Designing a nanobody against HutX

The target is the bacterial heme utilization cytosolic carrier protein HutX: MTHAHTATARDLARIALADDPGGILEATATRHGLSLQDTVECLPADMWTRISGTHFVDVMSDVSEWGSVTVISHTKDAILEFEGPVPAGKLGHGFYNLGGGGGLSGHLRADNCKAIVFLRRPFMGKETLSVQFFNGDGEAMFKIFVGRDEDRKLKTDQVERFTRLETRFPETGSAH

The starting nanobody, numbered sequentially rather than by an antibody scheme, is: EVQLVESGGGLVQAGGSLRLSCVASGITIRNRLMAWYRQPPGNERDWVATIFQSSTYYADSVKGRFTVSRDNAKNTLYLQMNSLEPEDTATYYCWDKRSDIWGQGTLVTVSS

Co-folded model of the target and the binder:
Amino acid sequence: MTHAHTATARDLARIALADDPGGILEATATRHGLSLQDTVECLPADMWTRISGTHFVDVMSDVSEWGSVTVISHTKDAILEFEGPVPAGKLGHGFYNLGGGGGLSGHLRADNCKAIVFLRRPFMGKETLSVQFFNGDGEAMFKIFVGRDEDRKLKTDQVERFTRLETRFPETGSAH
Amino acid sequence: EVQLVESGGGLVQAGGSLRLSCVASGITIRNRLMAWYRQPPGNERDWVATIFQSSTYYADSVKGRFTVSRDNAKNTLYLQMNSLEPEDTATYYCWDKRSDIWGQGTLVTVSS
Repeated sequence: MTHAHTATARDLARIALADDPGGILEATATRHGLSLQDTVECLPADMWTRISGTHFVDVMSDVSEWGSVTVISHTKDAILEFEGPVPAGKLGHGFYNLGGGGGLSGHLRADNCKAIVFLRRPFMGKETLSVQFFNGDGEAMFKIFVGRDEDRKLKTDQVERFTRLETRFPETGSAH
Repeated sequence: EVQLVESGGGLVQAGGSLRLSCVASGITIRNRLMAWYRQPPGNERDWVATIFQSSTYYADSVKGRFTVSRDNAKNTLYLQMNSLEPEDTATYYCWDKRSDIWGQGTLVTVSS
């Protein structure tokens, strides 16, 4: 039941997302009974790259050098957005611990991250590039979006960093 | 099944221009995410440019000098390289993300 049901749901999601890759993915996931990660991985294969969550610290360290980005935490109860730099963090007490000097701070359960997905897709008519962190249930822990300049275009230095980071580690799966 | 064949490399003086071609077979390149990478002698492969749907992106080191494009009718990806510098000396590879296939590479040597 579960595997056969999930495969059928993925087929329908793939058809829908091939037709409209720019919708609200959380709504698509709910409509098809899929995790958010499964839904992202139903997008055309050109739009995403998955690596192991074991690279969490290396990815966060790289992102800490990008400058101002947008960090999104999207739960069923809240969508919180922070625009600014992600500070370098340190492991301790079961967390990756951010900041301490002002700006974004917090504690992230790095060991809960099972997959990291680099995602390139349209949203509201504009190209978006994001790094999405998924737990073992395929739920987004948080997302980091490449920032935009004063002309509302993707920051080209961050696109370069995204592209280099996307290919730095072994890919852990294929849409095909 | 999928094959990518680069051509157009050669020896050029600094300040010169070259156009690289990547002819694809076994796929139709329209709208696909494809990229150019280069490997300088003795160094790791390094990203140069990406084309995806109607968008193009460039490494800072080549922005304004290089242009990636494709001709869907000829099923060919291009890299126009202008104002070449000795630091551009490398073997240039094309790559198709969906198939994860690389071409054999074409050598570009820029003399000072």

Every structure and outcome here is a prediction, and none rests on a binding measurement.

1. The binder's Y57, in CDR2, hydrogen-bonds to target E127 and lies against L154 and V159, while R98, in CDR3, forms a salt bridge with target D46. What does Y57W/R98H do? Result: the design ranks far lower, with no reliable placement on the target. Losing the tyrosine hydroxyl or the arginine's charge could each be responsible.

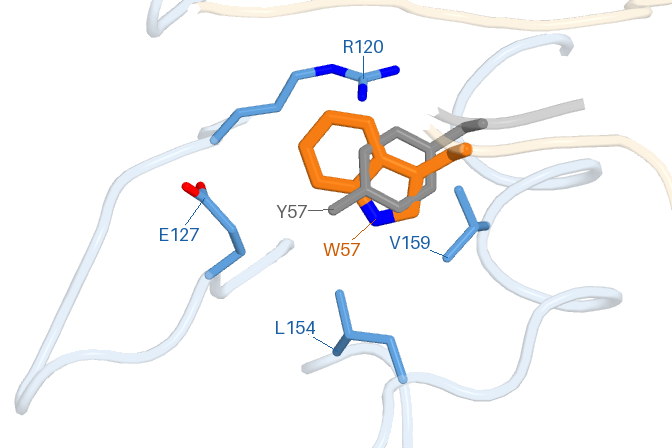
Y57W near target R120, E127, L154 and V159, with the old side chain gray, the new one orange and target residues blue. Here and below, any dashes link polar atoms that lie close in one sampled model; only those that persist from model to model count as bonds in the text.

2. Y57D replaces the same tyrosine with a short acid. How does that sit beside target E127? Result: it is expected to be a much weaker binder, and its position is uncertain. Aspartate probably repels E127 and cannot cover the nonpolar L154 and V159.

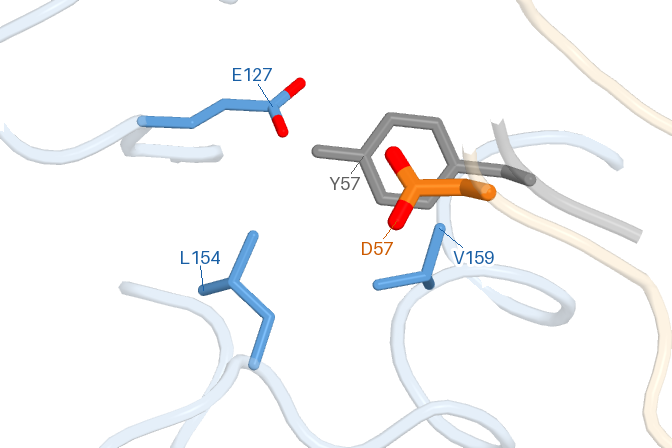
Y57D with target E127, L154 and V159.

3. Binder L33, in CDR1, touches target D46 and R120 and hydrogen-bonds to D46 through its backbone. In CDR2, F52 rests on target D46 and M47, and S54 has no regular partner. What follows from L33G/F52L/S54K? Result: a far lower rank and no dependable complex. Glycine removes the side chain at 33, a plausible cost, but the three effects cannot be separated.

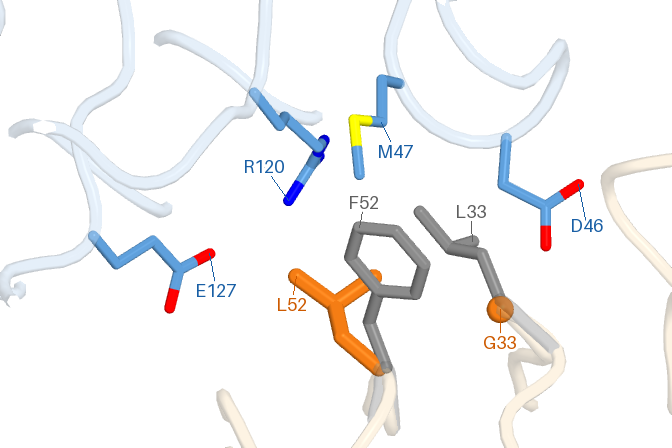
F52L and L33G, overlaid on the earlier pose, with target D46, M47, R120 and E127.

4. R30S/L33S/Q53L changes that leucine again, along with R30, which has no lasting contact, and Q53, which grazes target M47. How does it compare? Result: it is far inferior by the score and finds no settled position. Shrinking residue 33 is a suspect again, though not an isolated one.

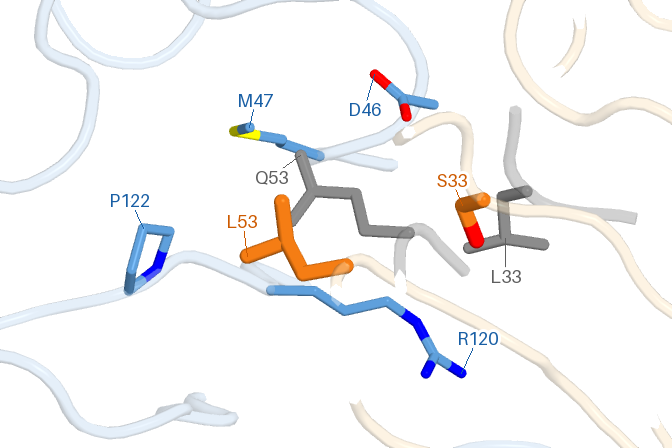
L33S and Q53L with target D46, M47, R120 and P122.

5. T50S/F52I trims a CDR2 threonine with no steady contact and replaces the ring lying on target D46 and M47. What is the effect? Result: the design ranks far lower, without a trustworthy pose. Isoleucine, branched close to the backbone, may fit poorly, or T50 may support the loop.

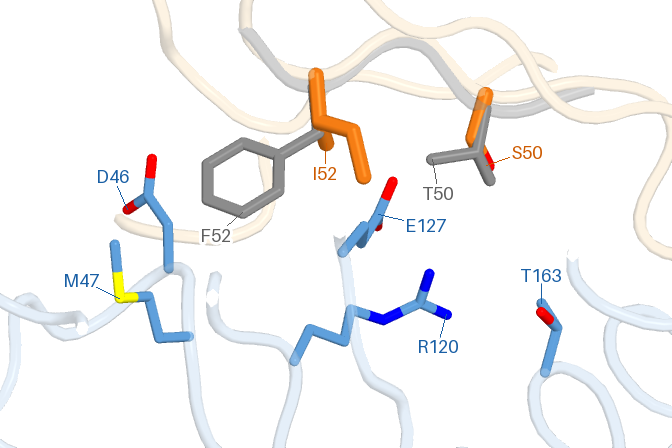
F52I and T50S, overlaid on the earlier pose, with target D46, M47, R120, E127 and T163.

6. F52W enlarges that ring instead. How does the site by target D46 and M47 respond? Result: this is expected to be a weaker binder. Tryptophan keeps M47 and reaches R120, R121 and E127, but leaves D46. It may be too bulky, and touching more residues brings no advantage here.

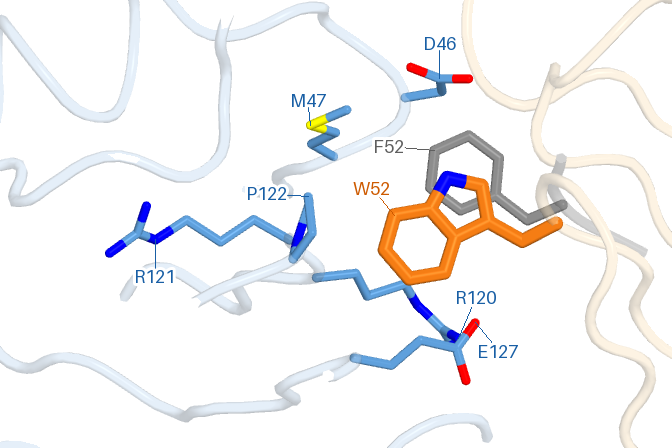
F52W with target D46, M47, R120, R121, P122 and E127.

7. L33R/Q53L/A59P alters the leucine on target D46 and R120, the glutamine grazing M47, and a CDR2 alanine just within reach of E160 and R164. Where does it rank? Result: higher, and it becomes the best design so far. R33 keeps the leucine's contacts, adds a hydrogen bond to the backbone of target D46 and forms a salt bridge with E166. P59 lies against E160, L53 has no steady partner, and binder K97 gains a salt bridge to target E171. The new charge pairs plausibly outweigh R33's closeness to the positive R120, although no single mutation can claim the gain.

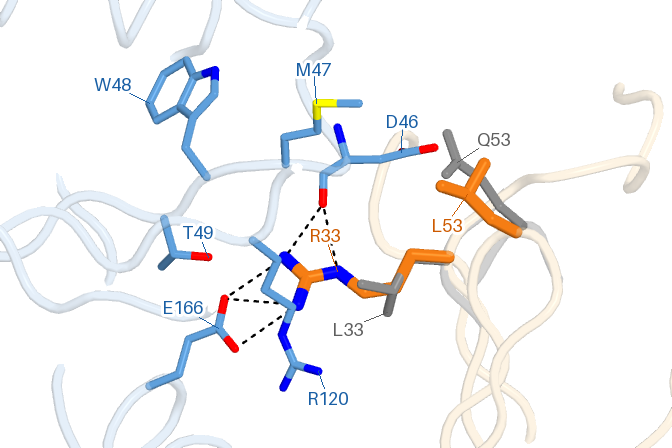
L33R and Q53L with target D46, M47, W48, T49, R120 and E166.

8. Binder S55, in CDR2, hydrogen-bonds to E127 on a target strand. What happens with S55F? Result: the design ranks lower. Phenylalanine leans on E127 but cannot donate a hydrogen bond, so the carboxylate likely misses its polar partner.

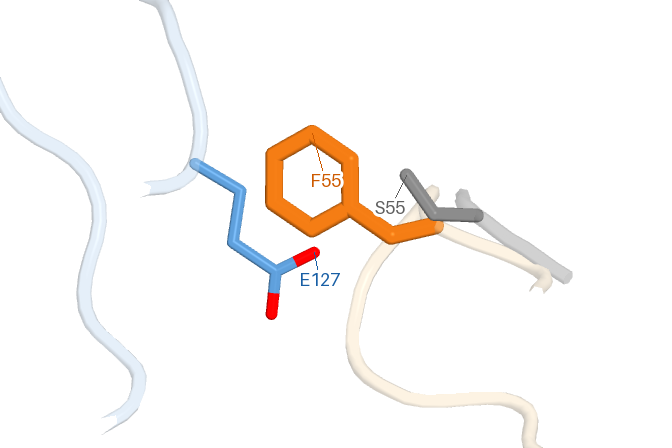
S55F with target E127.

9. F52L, this time alone, exchanges the ring on target D46 and M47 for a smaller, flexible side chain. How does it fare? Result: it is superior by the score and is carried forward. L52 touches target D46 and R120, L53 takes over M47, and Y57 reaches L129, while R98 keeps its salt bridge to D46 with less packing. Leucine may let CDR2 settle more comfortably. This suggests that design 3 suffered from its other mutations, though its background differed.

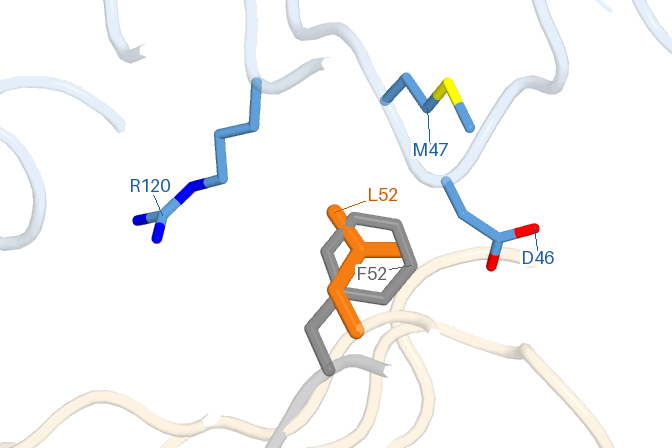
F52L with target D46, M47 and R120.

10. R33G/P59A removes the arginine that engages target D46 and E166, and the proline against E160. What comes of that? Result: a much weaker binder is expected, with no convincing placement. The loss of arginine's polar bonds is a likely cause, but proline's share is unknown.

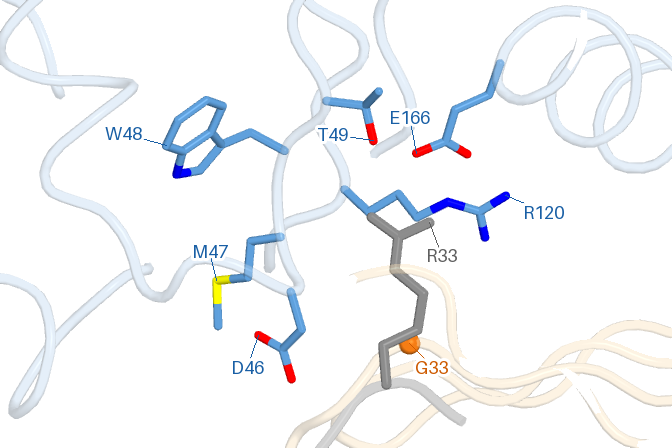
R33G with target D46, M47, W48, T49, R120 and E166.

11. S55K/R98N puts a positive charge in place of the serine bonded to target E127, and a neutral amide in place of the arginine paired with target D46. What does the exchange yield? Result: the design ranks far lower. K55 only brushes E127, and N98 only brushes A45 and D46. The binder also loses contacts with target M47, L129 and T156, though K97 now touches T49. Two polar links seem to be lost without replacement; an opposite charge nearby does not guarantee a salt bridge.

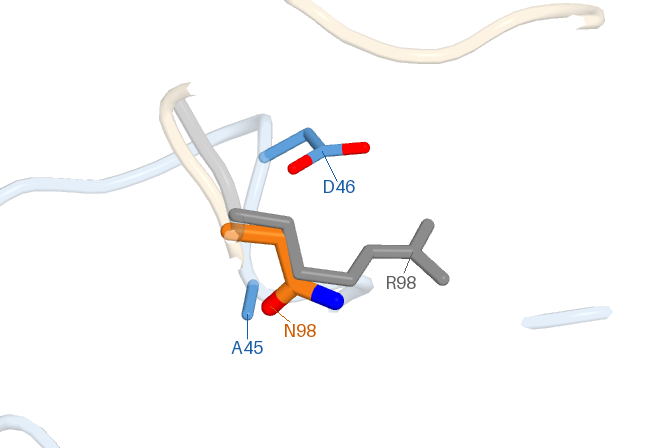
R98N with target A45 and D46.

12. Binder L53 now rests on target M47, and S55 still bonds to E127. What about L53E/S55L? Result: it is far inferior by the score. E53 hardly reaches M47, and L55 contacts E127 without a hydrogen bond. The pairings look mismatched, with an acid by a methionine and a hydrocarbon by an acid.

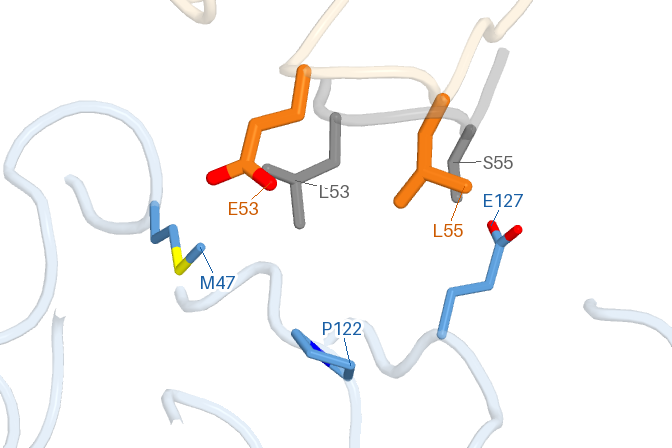
L53E and S55L with target M47, P122 and E127.

13. N31G/Y57H changes a CDR1 asparagine with no regular contact and the tyrosine that bonds to target E127 and touches L129 and V159. How does this pair perform? Result: it is expected to be a stronger binder and becomes the best design so far. H57 keeps the E127 hydrogen bond and the V159 contact, so a compact ring with a donor appears sufficient. G31 stays clear of the target. Contacts with target L129, M47 and T156 recede, as does L52's with D46, so the contacts do not explain the gain, and either mutation may supply it.

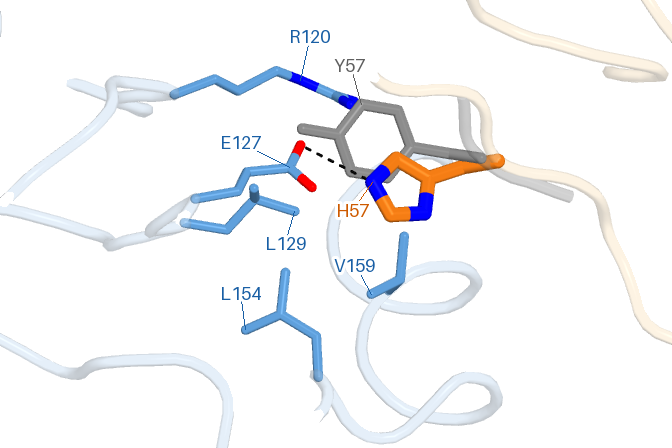
Y57H with target R120, E127, L129, L154 and V159.

14. Binder K97, in CDR3, hydrogen-bonds to the backbone of target W48 and pairs with E171 in a loop. What does K97T do? Result: the rank drops sharply, and the pose becomes unreliable. Threonine is uncharged and probably too short to reach these partners.

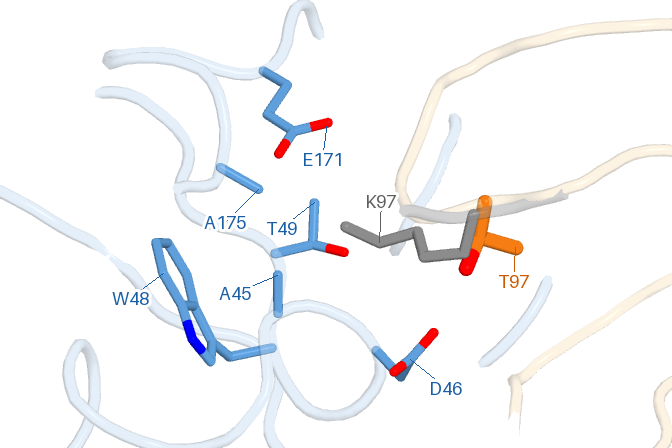
K97T, overlaid on the earlier pose, with target A45, D46, W48, T49, E171 and A175.

15. R33G, now by itself, removes the side chain touching target D46, R120 and E166. How does the design respond? Result: it is expected to be a much weaker binder, with no settled position. This mutation alone is enough for a large loss, presumably because arginine's contacts vanish and glycine may also loosen CDR1.

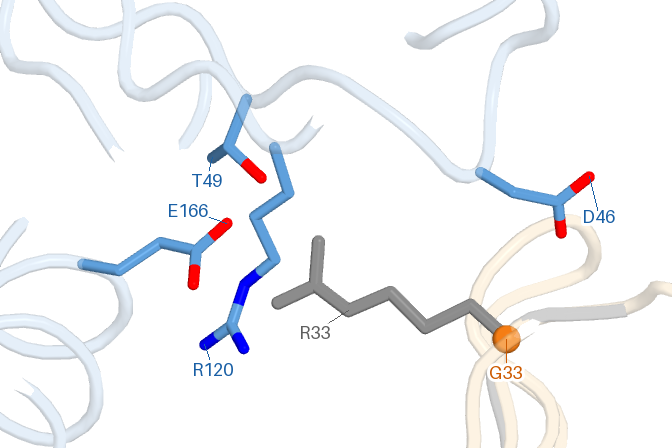
R33G, overlaid on the earlier pose, with target D46, T49, R120 and E166.

16. K97Y/R98H puts rings in place of the CDR3 residues paired with target E171 and D46. What is the outcome? Result: the design ranks far lower and cannot be placed with confidence. Tyrosine is neutral and histidine mostly so, which likely leaves both acids without a counter-charge.

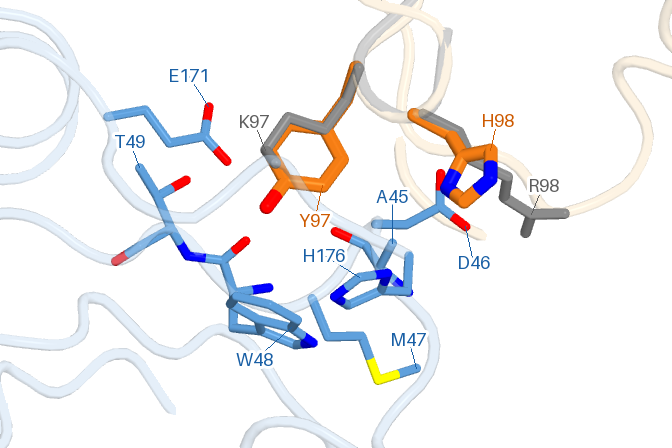
K97Y and R98H, overlaid on the earlier pose, with target A45, D46, M47, W48, T49, E171 and H176.

17. Binder P59 lies against E160 on a target helix. What does P59R make of this neighbor? Result: the rank is essentially unchanged, and proline is kept. R59 forms no salt bridge with E160 and sits near the positive target R164, while binder K63 regains a hydrogen bond to target T156. These small effects may cancel.

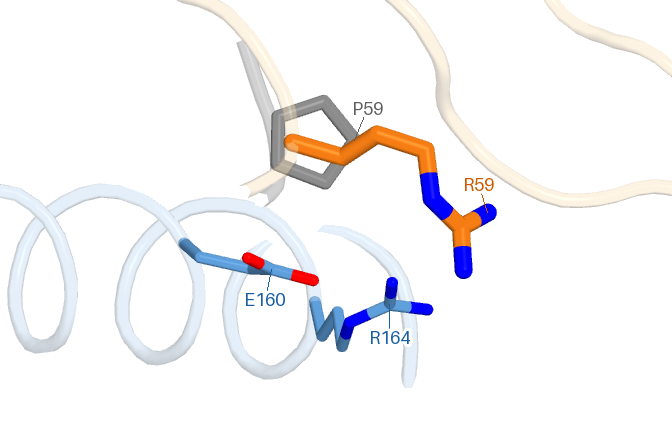
P59R with target E160 and R164.

18. R33H/T50L/K97L replaces the arginine at target D46 and E166, a threonine just touching R120, and the lysine at W48 and E171. Where does this design land? Result: it is far inferior by the score, with no credible pose. That fits designs 14 and 15, where replacing either basic residue alone was costly, and leaves the effect of T50L unknown.

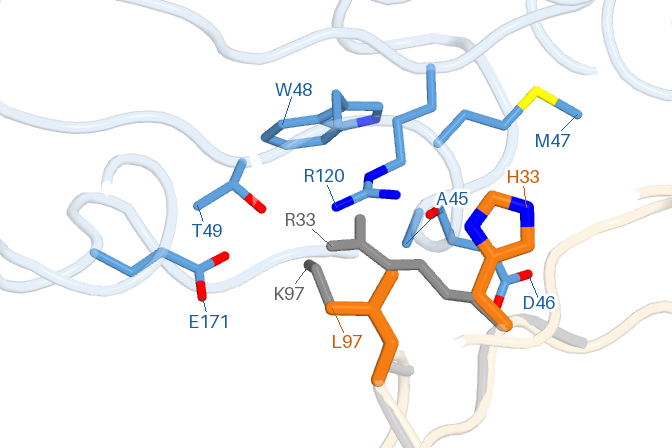
K97L and R33H, overlaid on the earlier pose, with target A45, D46, M47, W48, T49, R120 and E171.

The best design overall is design 13, carrying N31G/L33R/F52L/Q53L/Y57H/A59P. It ranks far higher than the start, and its interface is predicted with confidence: EVQLVESGGGLVQAGGSLRLSCVASGITIRGRRMAWYRQPPGNERDWVATILLSSTHYPDSVKGRFTVSRDNAKNTLYLQMNSLEPEDTATYYCWDKRSDIWGQGTLVTVSS

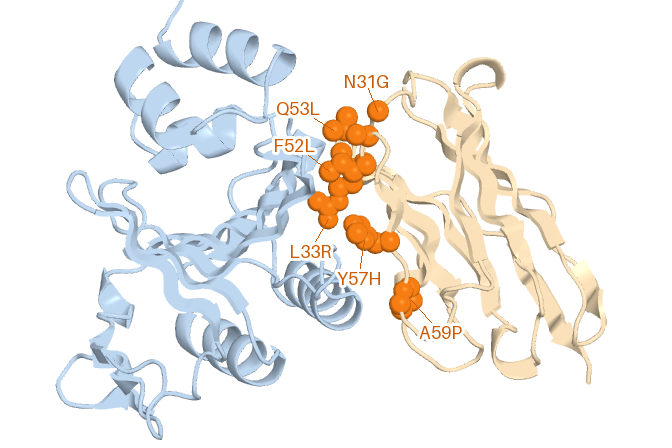
The final complex, with the target pale blue, the binder pale orange and side chains that differ from the start as orange spheres.

The predictions favor a binder that meets HutX's acidic residues with long, positive side chains: R33 for target D46 and E166, K97 for E171 and the W48 backbone, and probably R98 for D46, although R98 was never changed alone. Target E127 is best served by two hydrogen-bond donors, a small serine at binder position 55 and histidine or tyrosine at 57, whose ring also covers V159. Beside target R120, position 52 does best with leucine among the residues tried. Position 59 accepts proline or arginine.

The binder's framework also contributes, though it was never mutated: its W47 lies on target E160 and T163, and its own D46 pairs with target R164. The predictions argue against short or uncharged residues at 33 and 97, bulky nonpolar ones at 55, aspartate at 57 and tryptophan at 52.